A binder for this site had to reconcile several kinds of chemistry. The target, a DUF3795 domain-containing protein from Bdellovibrionota, offered short strands and loops where aromatic rings lay among exposed backbone groups, with acidic side chains nearby. Covering such a surface displaces water, and polar groups that lose water generally need new partners. All structures and effects on binding described here came from computation, and none from experiment.

Target sequence: MSLQEIKSKLKELAFERTIPFCYGCYIKCPSGVCKSCGTDDLMRHLEGVGVEYGTDWVIESIVEEELEAVDLEEIFSQMIEELYGEEIQIGFISKSTSLAIKELDPIAWNIARGEYIDSLIEDESIMEVGCDYYWIHDLESL

Starting binder: QEELEEKLRKFMIPLRDRFRVVGILAKNEEEIERFIDEIIEELQEEFGLSDEVAEKIKEFLREQFLAKFRKKKGKPFKFRIDPVYFMKIIKENQ

The predicted pose of the binder on its target:
């Protein structure tokens, strides 16, 4: 629902999908304390993926595995083509509109793409997880 | 059981830095394949693995690393390996 609610949901999911792990004794510690050495300084184990401290990497791993990242270039190209048409014709040459614009002025292309992506973030349509962006409605489905 | 766990721990700790480097620097799938082959050779020597077990682990690593490499589209990423999986496979084949 809200961005903060999604972030809380993802953090809860990270705890649900993982078990505490003692890296010093190299064992799972489901009770939250290592029965071998007594420490409560524990990593999280995500089955089939790995062990690390914290929950952010777990969230990234779950989201990356279960969802498709938004292809930012593709969605911008599609918006450009909806706005200006799919193809441009110059004499006998026919070319993709988005490709033609990108090739003619790649600096303006990059600026406009950034502005479009920023507008989607402000609309709460996409959210960054790790190094990628995901549709909010996809994140809600987890 | 504790001796095997400690042996695996000592083997895996230095590999974390190597995984990070590969995730940052690999340019193509051939580099990933060579890295996997090196790890499998080292595992096989260290733990006395049969060729059959080594091949199972190799296929698991290929699925993890190559799929992730293809998905990242040139962005750096951190390879991870589940130590519980390796412990399980090694124990089951002793």
């Amino acid at each position: 629902m809200s961005l903060q609610e999604i972030k809380s949901k993802l953090k809860e999911l990270a705890f649900e999908r993982t078990i505490p792990f003692c890296y010093g004794c190299y064992i799972k510690c489901p009770s939250g304390v290592c029965k071998s050495c007594g420490t409560d300084d524990l990593m999280r184990h995500l089955e089939g993926v790995g062990v690390e401290y914290g929950t952010d990497w777990v969230i990234e791993s779950i989201v990356e595995e279960e969802l498709e990242a938004v292809d930012l270039e593709e969605i911008f190209s599609q918006m450009i083509e909806e706005l200006y048409g799919e193809e441009i014709q110059i004499g006998f040459i026919s070319k993709s509109t988005s490709l033609a614009i990108k090739e003619l002025d790649p600096i303006a292309w990059n600026i406009a793409r950034g502005e479009y992506i920023d507008s989607l973030i402000e609309d709460e349509s996409i959210m960054e997880v790790g190094c990628d962006y995901y549709w909010i409605h996809d994140l809600e489905s987890l | 059981q504790e001796e095997l766990e400690e042996k695996l721990r000592k083997f895996m700790i230095p590999l974390r830095d190597r995984f990070r480097v590969v995730g940052i620097l690999a340019k193509n799938e051939e580099e990933i394949e060579r890295f996997i082959d090196e790890i499998i050779e080292e595992l096989q020597e260290e733990f006395g693995l049969s060729d059959e077990v080594a091949e199972k682990i190799k296929e698991f690593l290929r699925e993890q690393f190559l799929a992730k490499f293809r998905k990242k589209k040139g962005k750096p990423f951190k390879f991870r390996i589940d130590p519980v999986y390796f412990m399980k496979i090694i124990k089951e084949n002793q």

At the start, the binder's first helix lay against the target's Tyr23 and Tyr26, its third helix reached Glu64, and the following loop and fourth helix covered the region around His45 and Val49. Each round altered the parent, meaning the best design so far.

## Round 1: R80M

The binder's loop residue Arg80 rested against the target's Val49 and Trp57. With R80M, the complex was predicted to stay about as stable as before, and the parent was kept. Methionine still met Trp57 and also lay against Gly50 and Glu52. Its flexible chain probably stood in for the nonpolar stem of arginine.

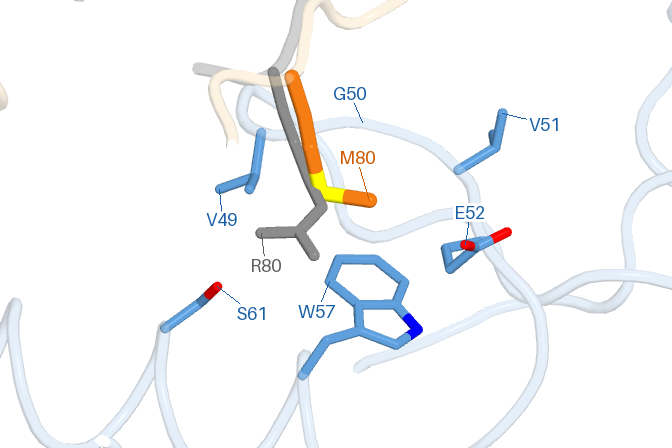
R80M beside target Val49, Glu52 and Trp57, with the old side chain gray, the new one orange and target residues blue. Dashes in these pictures mark polar contacts in a single prediction; the text counts only contacts that most of the models share.

## Round 2: I81V

Binder Ile81, in the same loop, made a backbone-to-backbone hydrogen bond with target Val49. The I81V variant's predicted engagement with the target intensified, and it became the parent. Valine, also beta-branched but one carbon smaller, kept the same bond, so the contacts did not explain the gain.

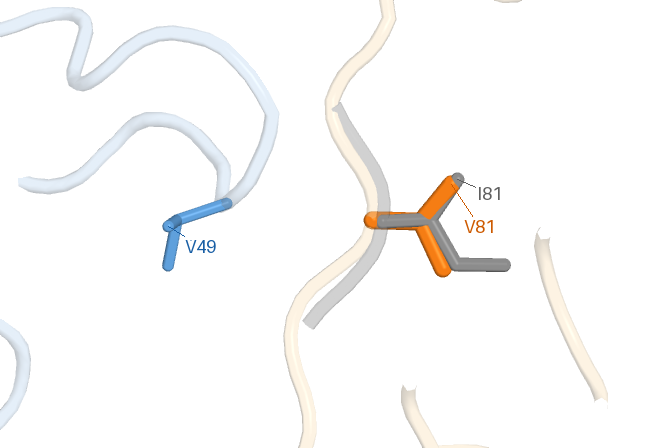
I81V beside target Val49.

## Round 3: E5H

Glu5, in the binder's first helix, only grazed target Cys25, Tyr26 and Ile27. Against the parent, E5H was predicted to give a better binder, and it was carried forward. Histidine hydrogen-bonded to the backbone of Cys25 and Tyr26 and leaned against Tyr26. Its ring probably suited a spot that called for both a polar partner and a flat surface. Binder Arg16 also gained a bond to the target's Val51 backbone, while Leu8 left Tyr26.

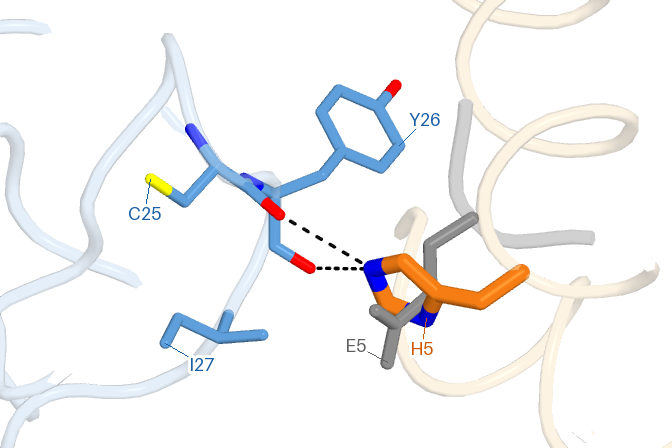
E5H with target Cys25, Tyr26 and Ile27.

## Round 4: R9K

One helical turn along, binder Arg9 lay against target Tyr26. The predicted effect of R9K on binding was neutral, and the parent stayed. Lysine kept that contact and hydrogen-bonded to the Gly24 backbone, although binder Lys78 lost its salt bridge with target Glu52. Either long, positive side chain seemed to serve here.

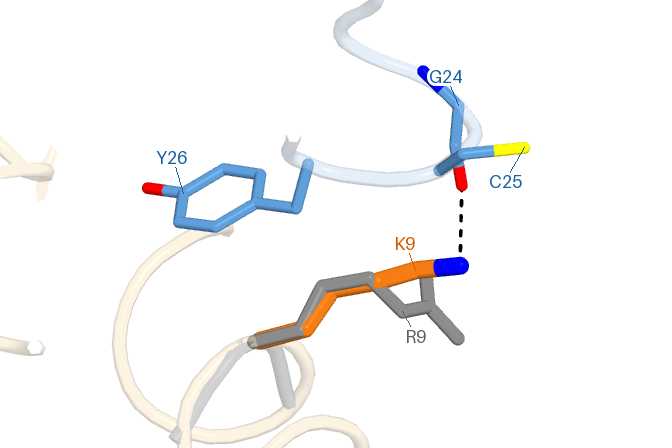
R9K with target Gly24, Cys25 and Tyr26.

## Round 5: R16T+V84I+M87I

Binder Arg16 touched target Tyr23 and Met43 and bonded to the Val51 backbone. In the fourth helix, Val84 sat against target Phe21, Lys28 and His45, and Met87 against Tyr26. With R16T+V84I+M87I, predicted binding held steady, and the parent was retained. Both isoleucines preserved the old contacts, while threonine merely brushed Tyr26. Conserved nonpolar packing may have mattered more than the reach of Arg16.

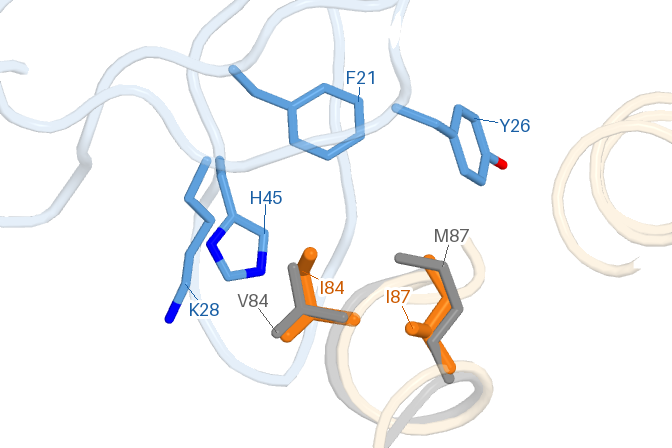
V84I+M87I with target Phe21, Tyr26, Lys28 and His45.

## Round 6: R9N+R16N+V81G

In the parent, Arg9 contacted target Tyr26, Arg16 reached Tyr23, Met43 and Val51, and Val81 paired with the Val49 backbone. Judged against it, the R9N+R16N+V81G variant's modelled hold was far looser, and it was dropped. The binder shifted position. Asn9 met Tyr23 and bonded to Tyr26, but Asn16 found no lasting partner, Gly81 lost the backbone pairing, and binder His5 lost its backbone bonds. Glycine may have made the loop too flexible, though its share of the loss could not be separated.

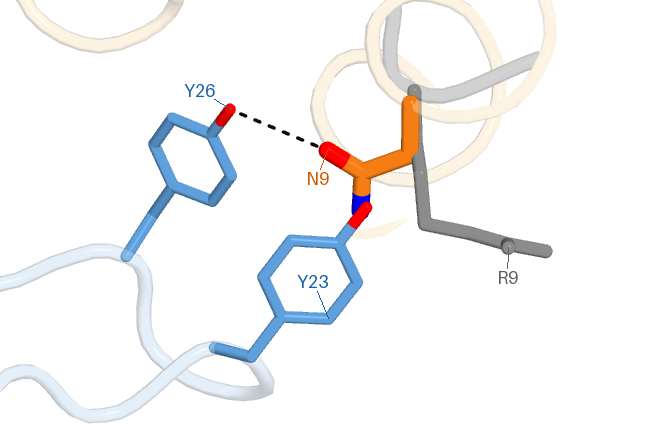
R9N near target Tyr23 and Tyr26, with the old binder laid onto the new pose.

## Round 7: V84L

Binder Val84 nestled against target Phe21, Lys28 and His45. With V84L, the modelled complex remained about as strong as before, so the parent stood. Leucine reached the same residues, suggesting that this patch had room for an extra carbon and did not require beta-branching.

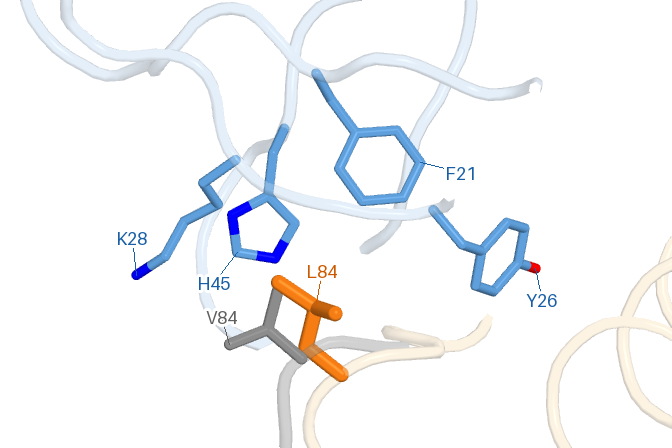
V84L with target Phe21, Tyr26, Lys28 and His45.

## Round 8: V84A

V84A altered the same binder valine, in contact with target Phe21, Lys28 and His45. The variant's predicted engagement faded sharply, and it was discarded. Alanine lost Phe21 and scarcely reached the others, while binder Asp82 came close to the like-charged target Glu47. Since leucine had been tolerated, the likely lesson was a minimum size: a lone methyl group left the patch underfilled.

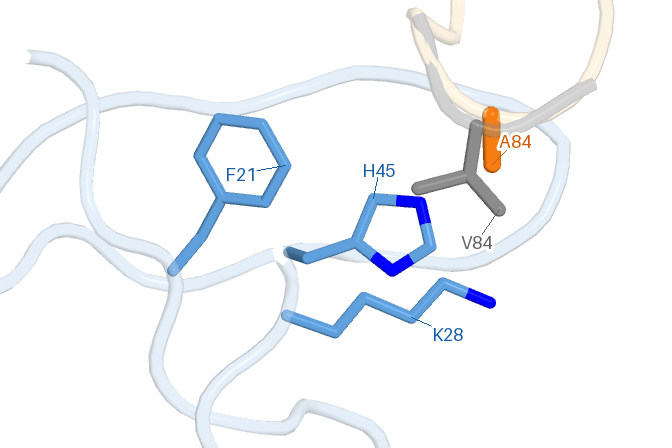
V84A with target Phe21, Lys28 and His45.

## Round 9: R80E

In the current parent, Arg80 formed a salt bridge with target Glu52 and lay against Trp57. R80E was predicted to leave a poorer binder and was not kept. Glutamate only skimmed Val49, Gly50 and Val51. Binder Lys75 and Lys78 lost their salt bridges to target Asp132 and Glu52, although Arg16 gained one to Glu52. Uncharged methionine had been acceptable earlier, so the trouble was probably a negative charge near Glu52, together with the lost Trp57 contact.

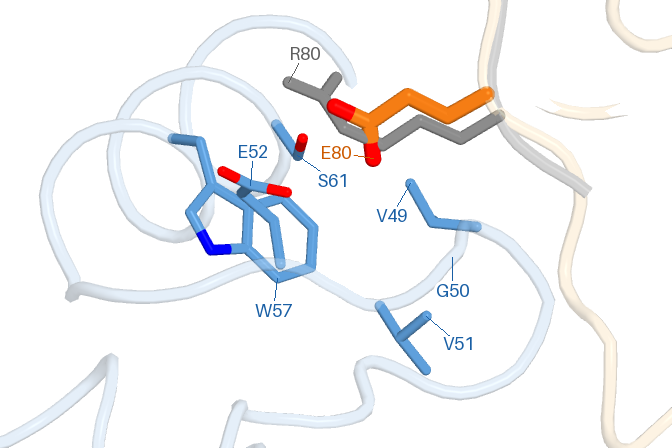
R80E with target Val49, Gly50, Val51, Glu52 and Trp57.

## Round 10: H5M+M12F+Q64N

Binder His5 bonded to the target backbone at Cys25 and Tyr26, Met12 rested on Tyr26, and Gln64, in the third helix, lightly touched Gly48. The computed effect of H5M+M12F+Q64N on binding was strongly negative, leaving the parent in place. Met5 and Phe12 made only glancing contact with Tyr26, and Asn64 remained marginal. Methionine could not reproduce histidine's hydrogen bonds, and a weakened grip around Tyr26 plausibly contributed, but no substitution was isolated.

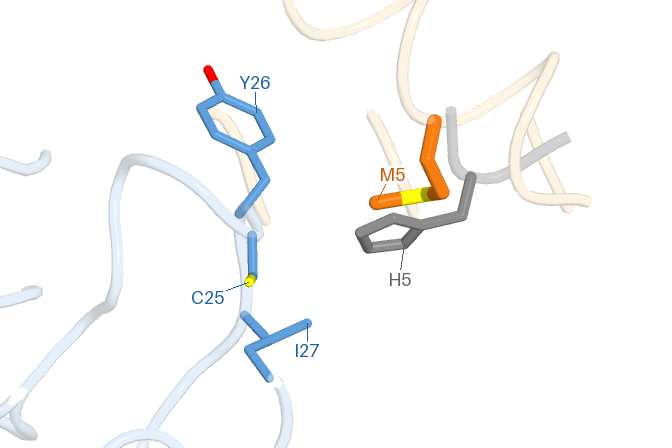
H5M with target Cys25, Tyr26 and Ile27.

## Round 11: R9K+F60Y+A67K

Binder Arg9 lay against target Tyr26. In the third helix, Phe60 just grazed target Gly48 and Ala67 had no regular partner. With R9K+F60Y+A67K, predicted binding improved, and all three passed into the new parent. Lys9 added a bond to the Gly24 backbone, Tyr60 settled against Gly48 and bonded to its backbone, and Lys67 formed a salt bridge with Glu65. Binder Gln64 also bonded to Gly48. R9K alone had been neutral, which pointed toward the new hydroxyl and charge on the third helix without establishing either as the cause.

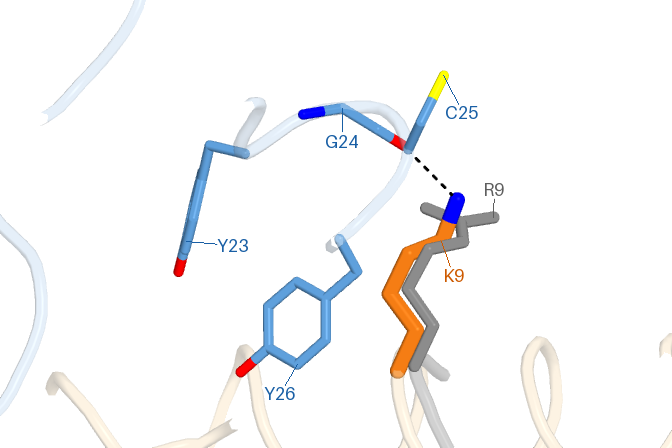
R9K with target Tyr23, Gly24, Cys25 and Tyr26.

## Round 12: H5V+K9H+R80F

Binder His5 and Lys9 flanked target Tyr26 and bonded to the backbone from Gly24 to Tyr26, while Arg80 met Val49, Trp57 and Glu52. Judged against the parent, the H5V+K9H+R80F variant's predicted hold was much looser, and it was set aside. Val5 touched Tyr26 without hydrogen bonding. His9 contacted both Tyr23 and Tyr26 and bonded to the Tyr23 backbone, and Phe80 kept its neighbours but not the salt bridge. Packing apparently failed to make up for the lost polar contacts, though the blame could not be divided.

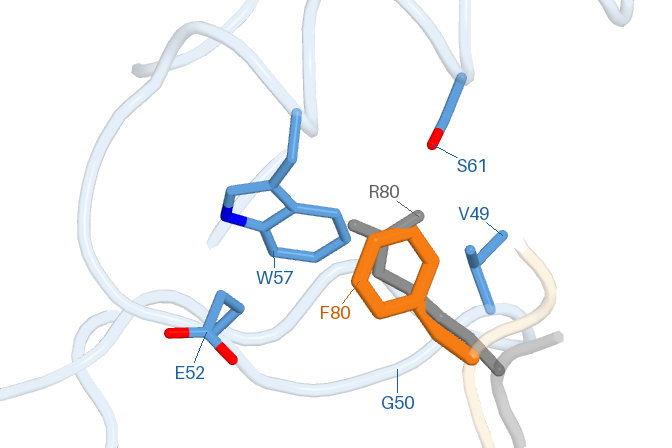
R80F with target Val49, Gly50, Glu52 and Trp57.

## Round 13: K75L+P83D+M87Y

Binder Lys75 paired with target Asp132, Pro83 fitted against Tyr26, Gly50 and Val51, and Met87 touched Tyr26. Owing to K75L+P83D+M87Y, the complex was predicted to weaken greatly, so the parent remained. Leu75 had no stable partner, Asp83 traded proline's packing for hydrogen bonds to Tyr23 and Tyr26, and Tyr87 still met Tyr26. Binder His5 lost its backbone bonds and Met12 its Tyr26 contact. A carboxylate in proline's snug position may have been costly, as may the lost salt bridge.

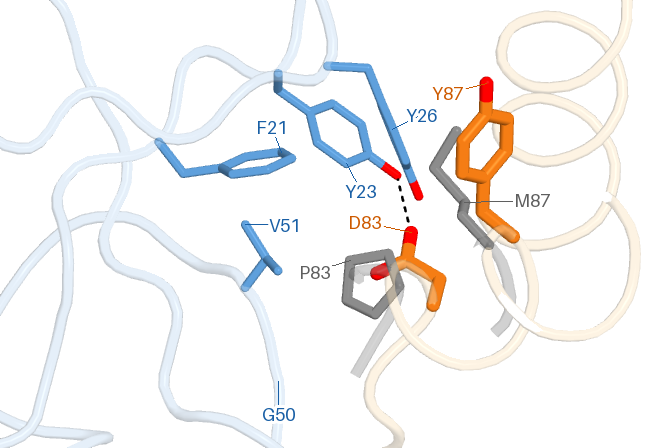
P83D+M87Y with target Phe21, Tyr23, Tyr26, Gly50 and Val51.

## Round 14: Q64R

Binder Gln64 hydrogen-bonded to the backbone of target Gly48. The Q64R variant's engagement was expected to remain steady, and it was not adopted. Arginine kept the bond and added contact with Gly48 and Val49. Either long hydrogen-bond donor seemed adequate, and the extra contact brought no evident benefit.

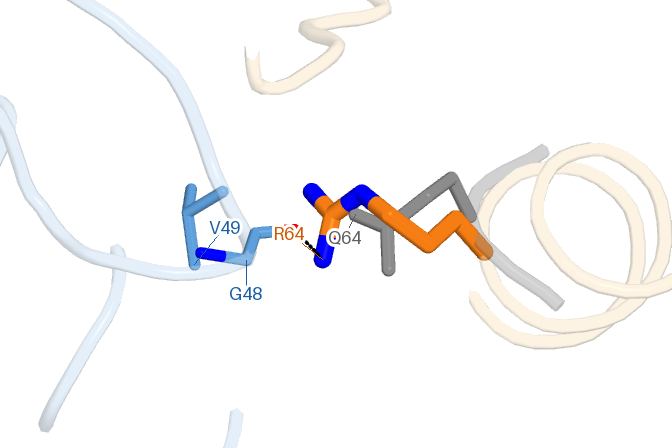
Q64R with target Gly48 and Val49.

## Round 15: K9P

Binder Lys9 bonded to the target's Gly24 backbone and lay along Tyr26. Against the parent, K9P was predicted to make a far poorer binder, and it was rejected. Proline still touched Tyr26 but lost the Gly24 bond. Binder His5 and Ile13, a turn to either side, both lost their packing against Tyr26, and His5 also its bond to that residue. Proline lacks the amide hydrogen that a helix relies on, so it probably distorted this whole face.

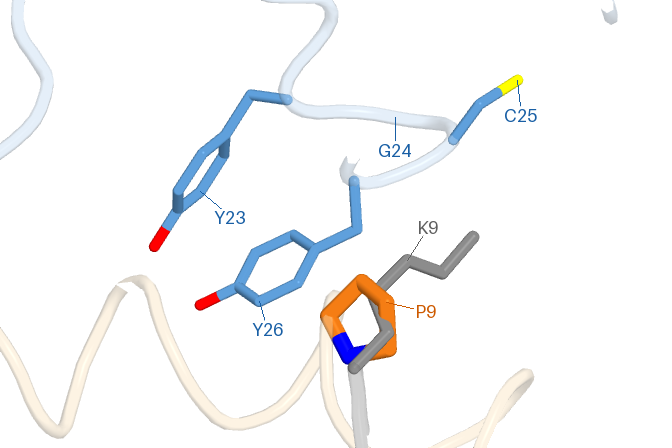
K9P with target Tyr23, Gly24, Cys25 and Tyr26.

## Round 16: R16Y+K71Y+D82K

Binder Arg16 and Lys71 bonded to the backbone of target Val51 and Glu64, respectively. Asp82, in the loop, sat against target His45 and Gly48 and hydrogen-bonded to both. The predicted effect of R16Y+K71Y+D82K was severely negative, and the parent was kept. The variant could not be placed reliably on the target, so its contacts were unknown. Reversing the charge beside His45 was one plausible cause, and the bulky tyrosines another.

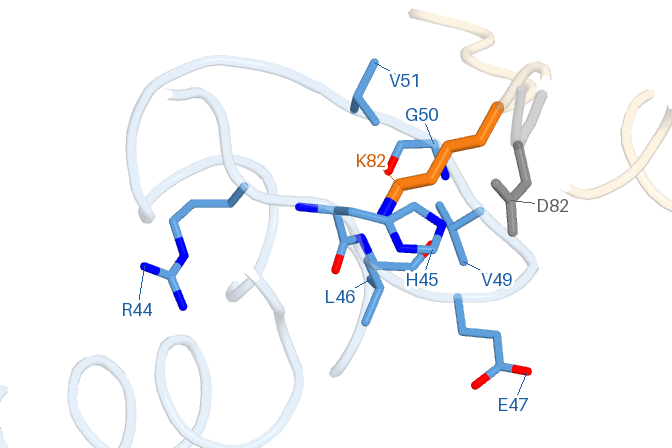
D82K near target His45, Glu47 and Val49, with the variant laid onto the earlier design's pose.

## Round 17: M12F+K78Y+R80P

Binder Met12 touched target Tyr26. Lys78 and Arg80 each formed a salt bridge with target Glu52, and Arg80 also covered Val49 and Trp57. With M12F+K78Y+R80P, computed binding deteriorated steeply, and the variant was abandoned. Phe12 still met Tyr26, but Tyr78 only brushed Val51, and Pro80 lay against Val49 and Gly50, away from Trp57. Leaving Glu52 without these partners may have hurt, as may constraining the loop with proline.

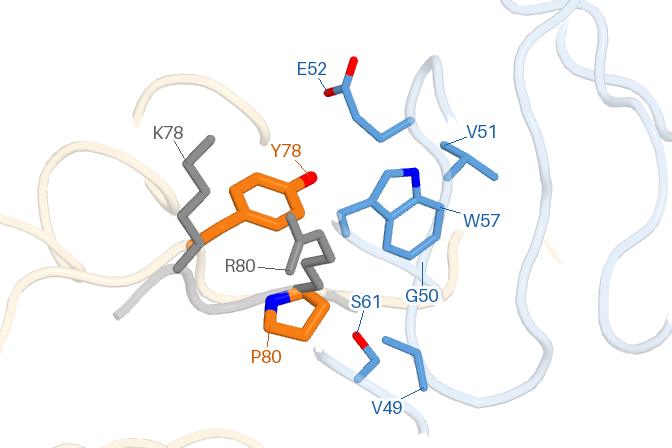
K78Y+R80P with target Val49, Val51, Glu52 and Trp57.

## Round 18: R16T

Binder Arg16 hydrogen-bonded to the backbone of target Val51. Judged against the parent, the R16T variant's predicted hold was neither firmer nor looser, and arginine stayed. Threonine made no persistent contact with the target. Consistent with round 5, the Arg16 bond appeared dispensable, which suggested that losing it was not the main problem in rounds 6 and 16.

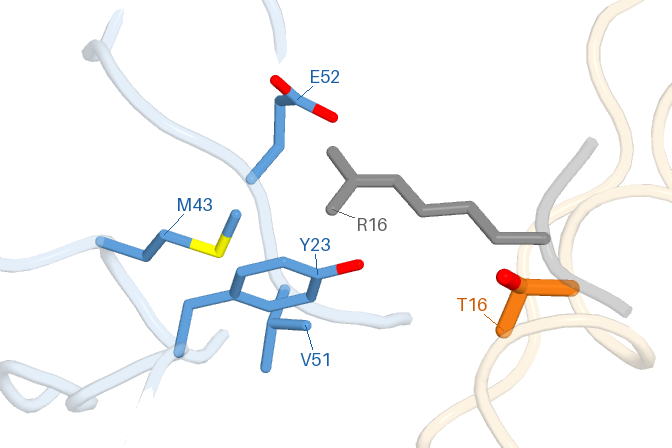
R16T with target Tyr23, Met43, Val51 and Glu52.

## Round 19: K9M+M12I+D82A

Binder Lys9 and Met12 both lay against target Tyr26, with Lys9 bonding to Gly24, while Asp82 bonded to His45 and Gly48. Owing to K9M+M12I+D82A, the modelled complex weakened drastically, and the parent was retained. No trustworthy binding arrangement emerged. As in round 16, Asp82 had been replaced, hinting that it helped to position the binder, but it was never changed alone.

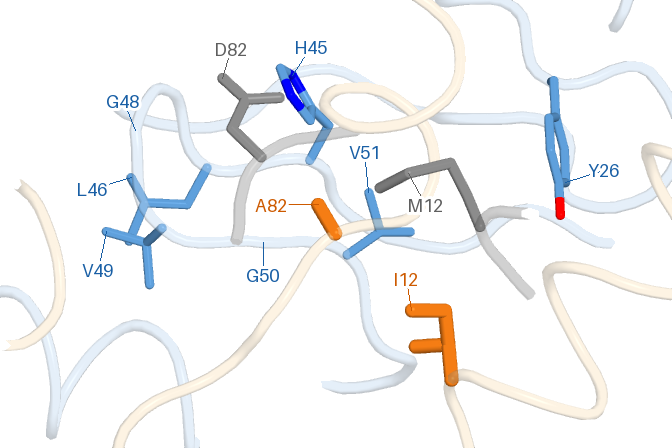
M12I+D82A with target Tyr26, His45 and Gly48.

## The resulting design

The best design overall came from round 11 and carried E5H+R9K+F60Y+A67K+I81V. It was predicted to bind far better than the starting binder, with a confidently modelled interface.

Final binder: QEELHEKLKKFMIPLRDRFRVVGILAKNEEEIERFIDEIIEELQEEFGLSDEVAEKIKEYLREQFLKKFRKKKGKPFKFRVDPVYFMKIIKENQ

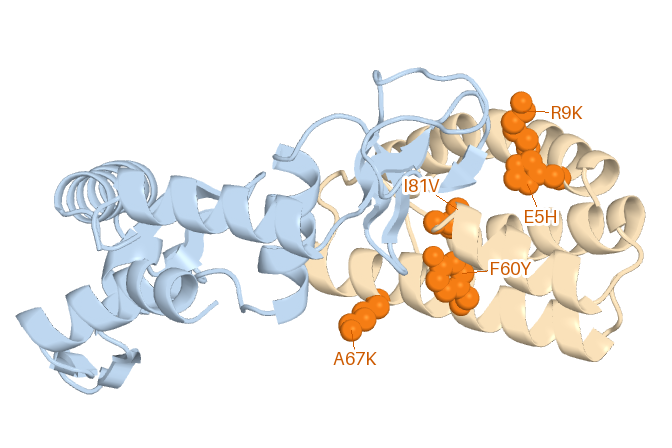
The final complex, with the target pale blue, the binder pale orange and side chains that differ from the start as orange spheres.

## What the target wanted

The predictions favored surrounding target Tyr26 with binder residues 5, 9, 12, 13, 83 and 87 while hydrogen-bonding to the nearby backbone. Histidine suited position 5, and lysine or arginine position 9. Binder position 84 needed a medium-sized aliphatic side chain against target Phe21, Lys28 and His45, with valine, leucine and isoleucine all tolerated. Valine was preferred to isoleucine at 81, whose backbone paired with target Val49.

Position 80 took a long side chain, arginine or methionine, that reached target Trp57. On evidence from combined substitutions only, the predictions also favored keeping the binder's Asp82, Pro83 and Met12, Tyr60 beside target Gly48, and lysines at 67, 75 and 78 facing target Glu65, Asp132 and Glu52. Binder positions 16 and 64 allowed some latitude.

The clearest things to avoid, by these predictions, were proline within the first helix at 9, a side chain as small as alanine at 84, and a negative charge at 80 beside the target's Glu52.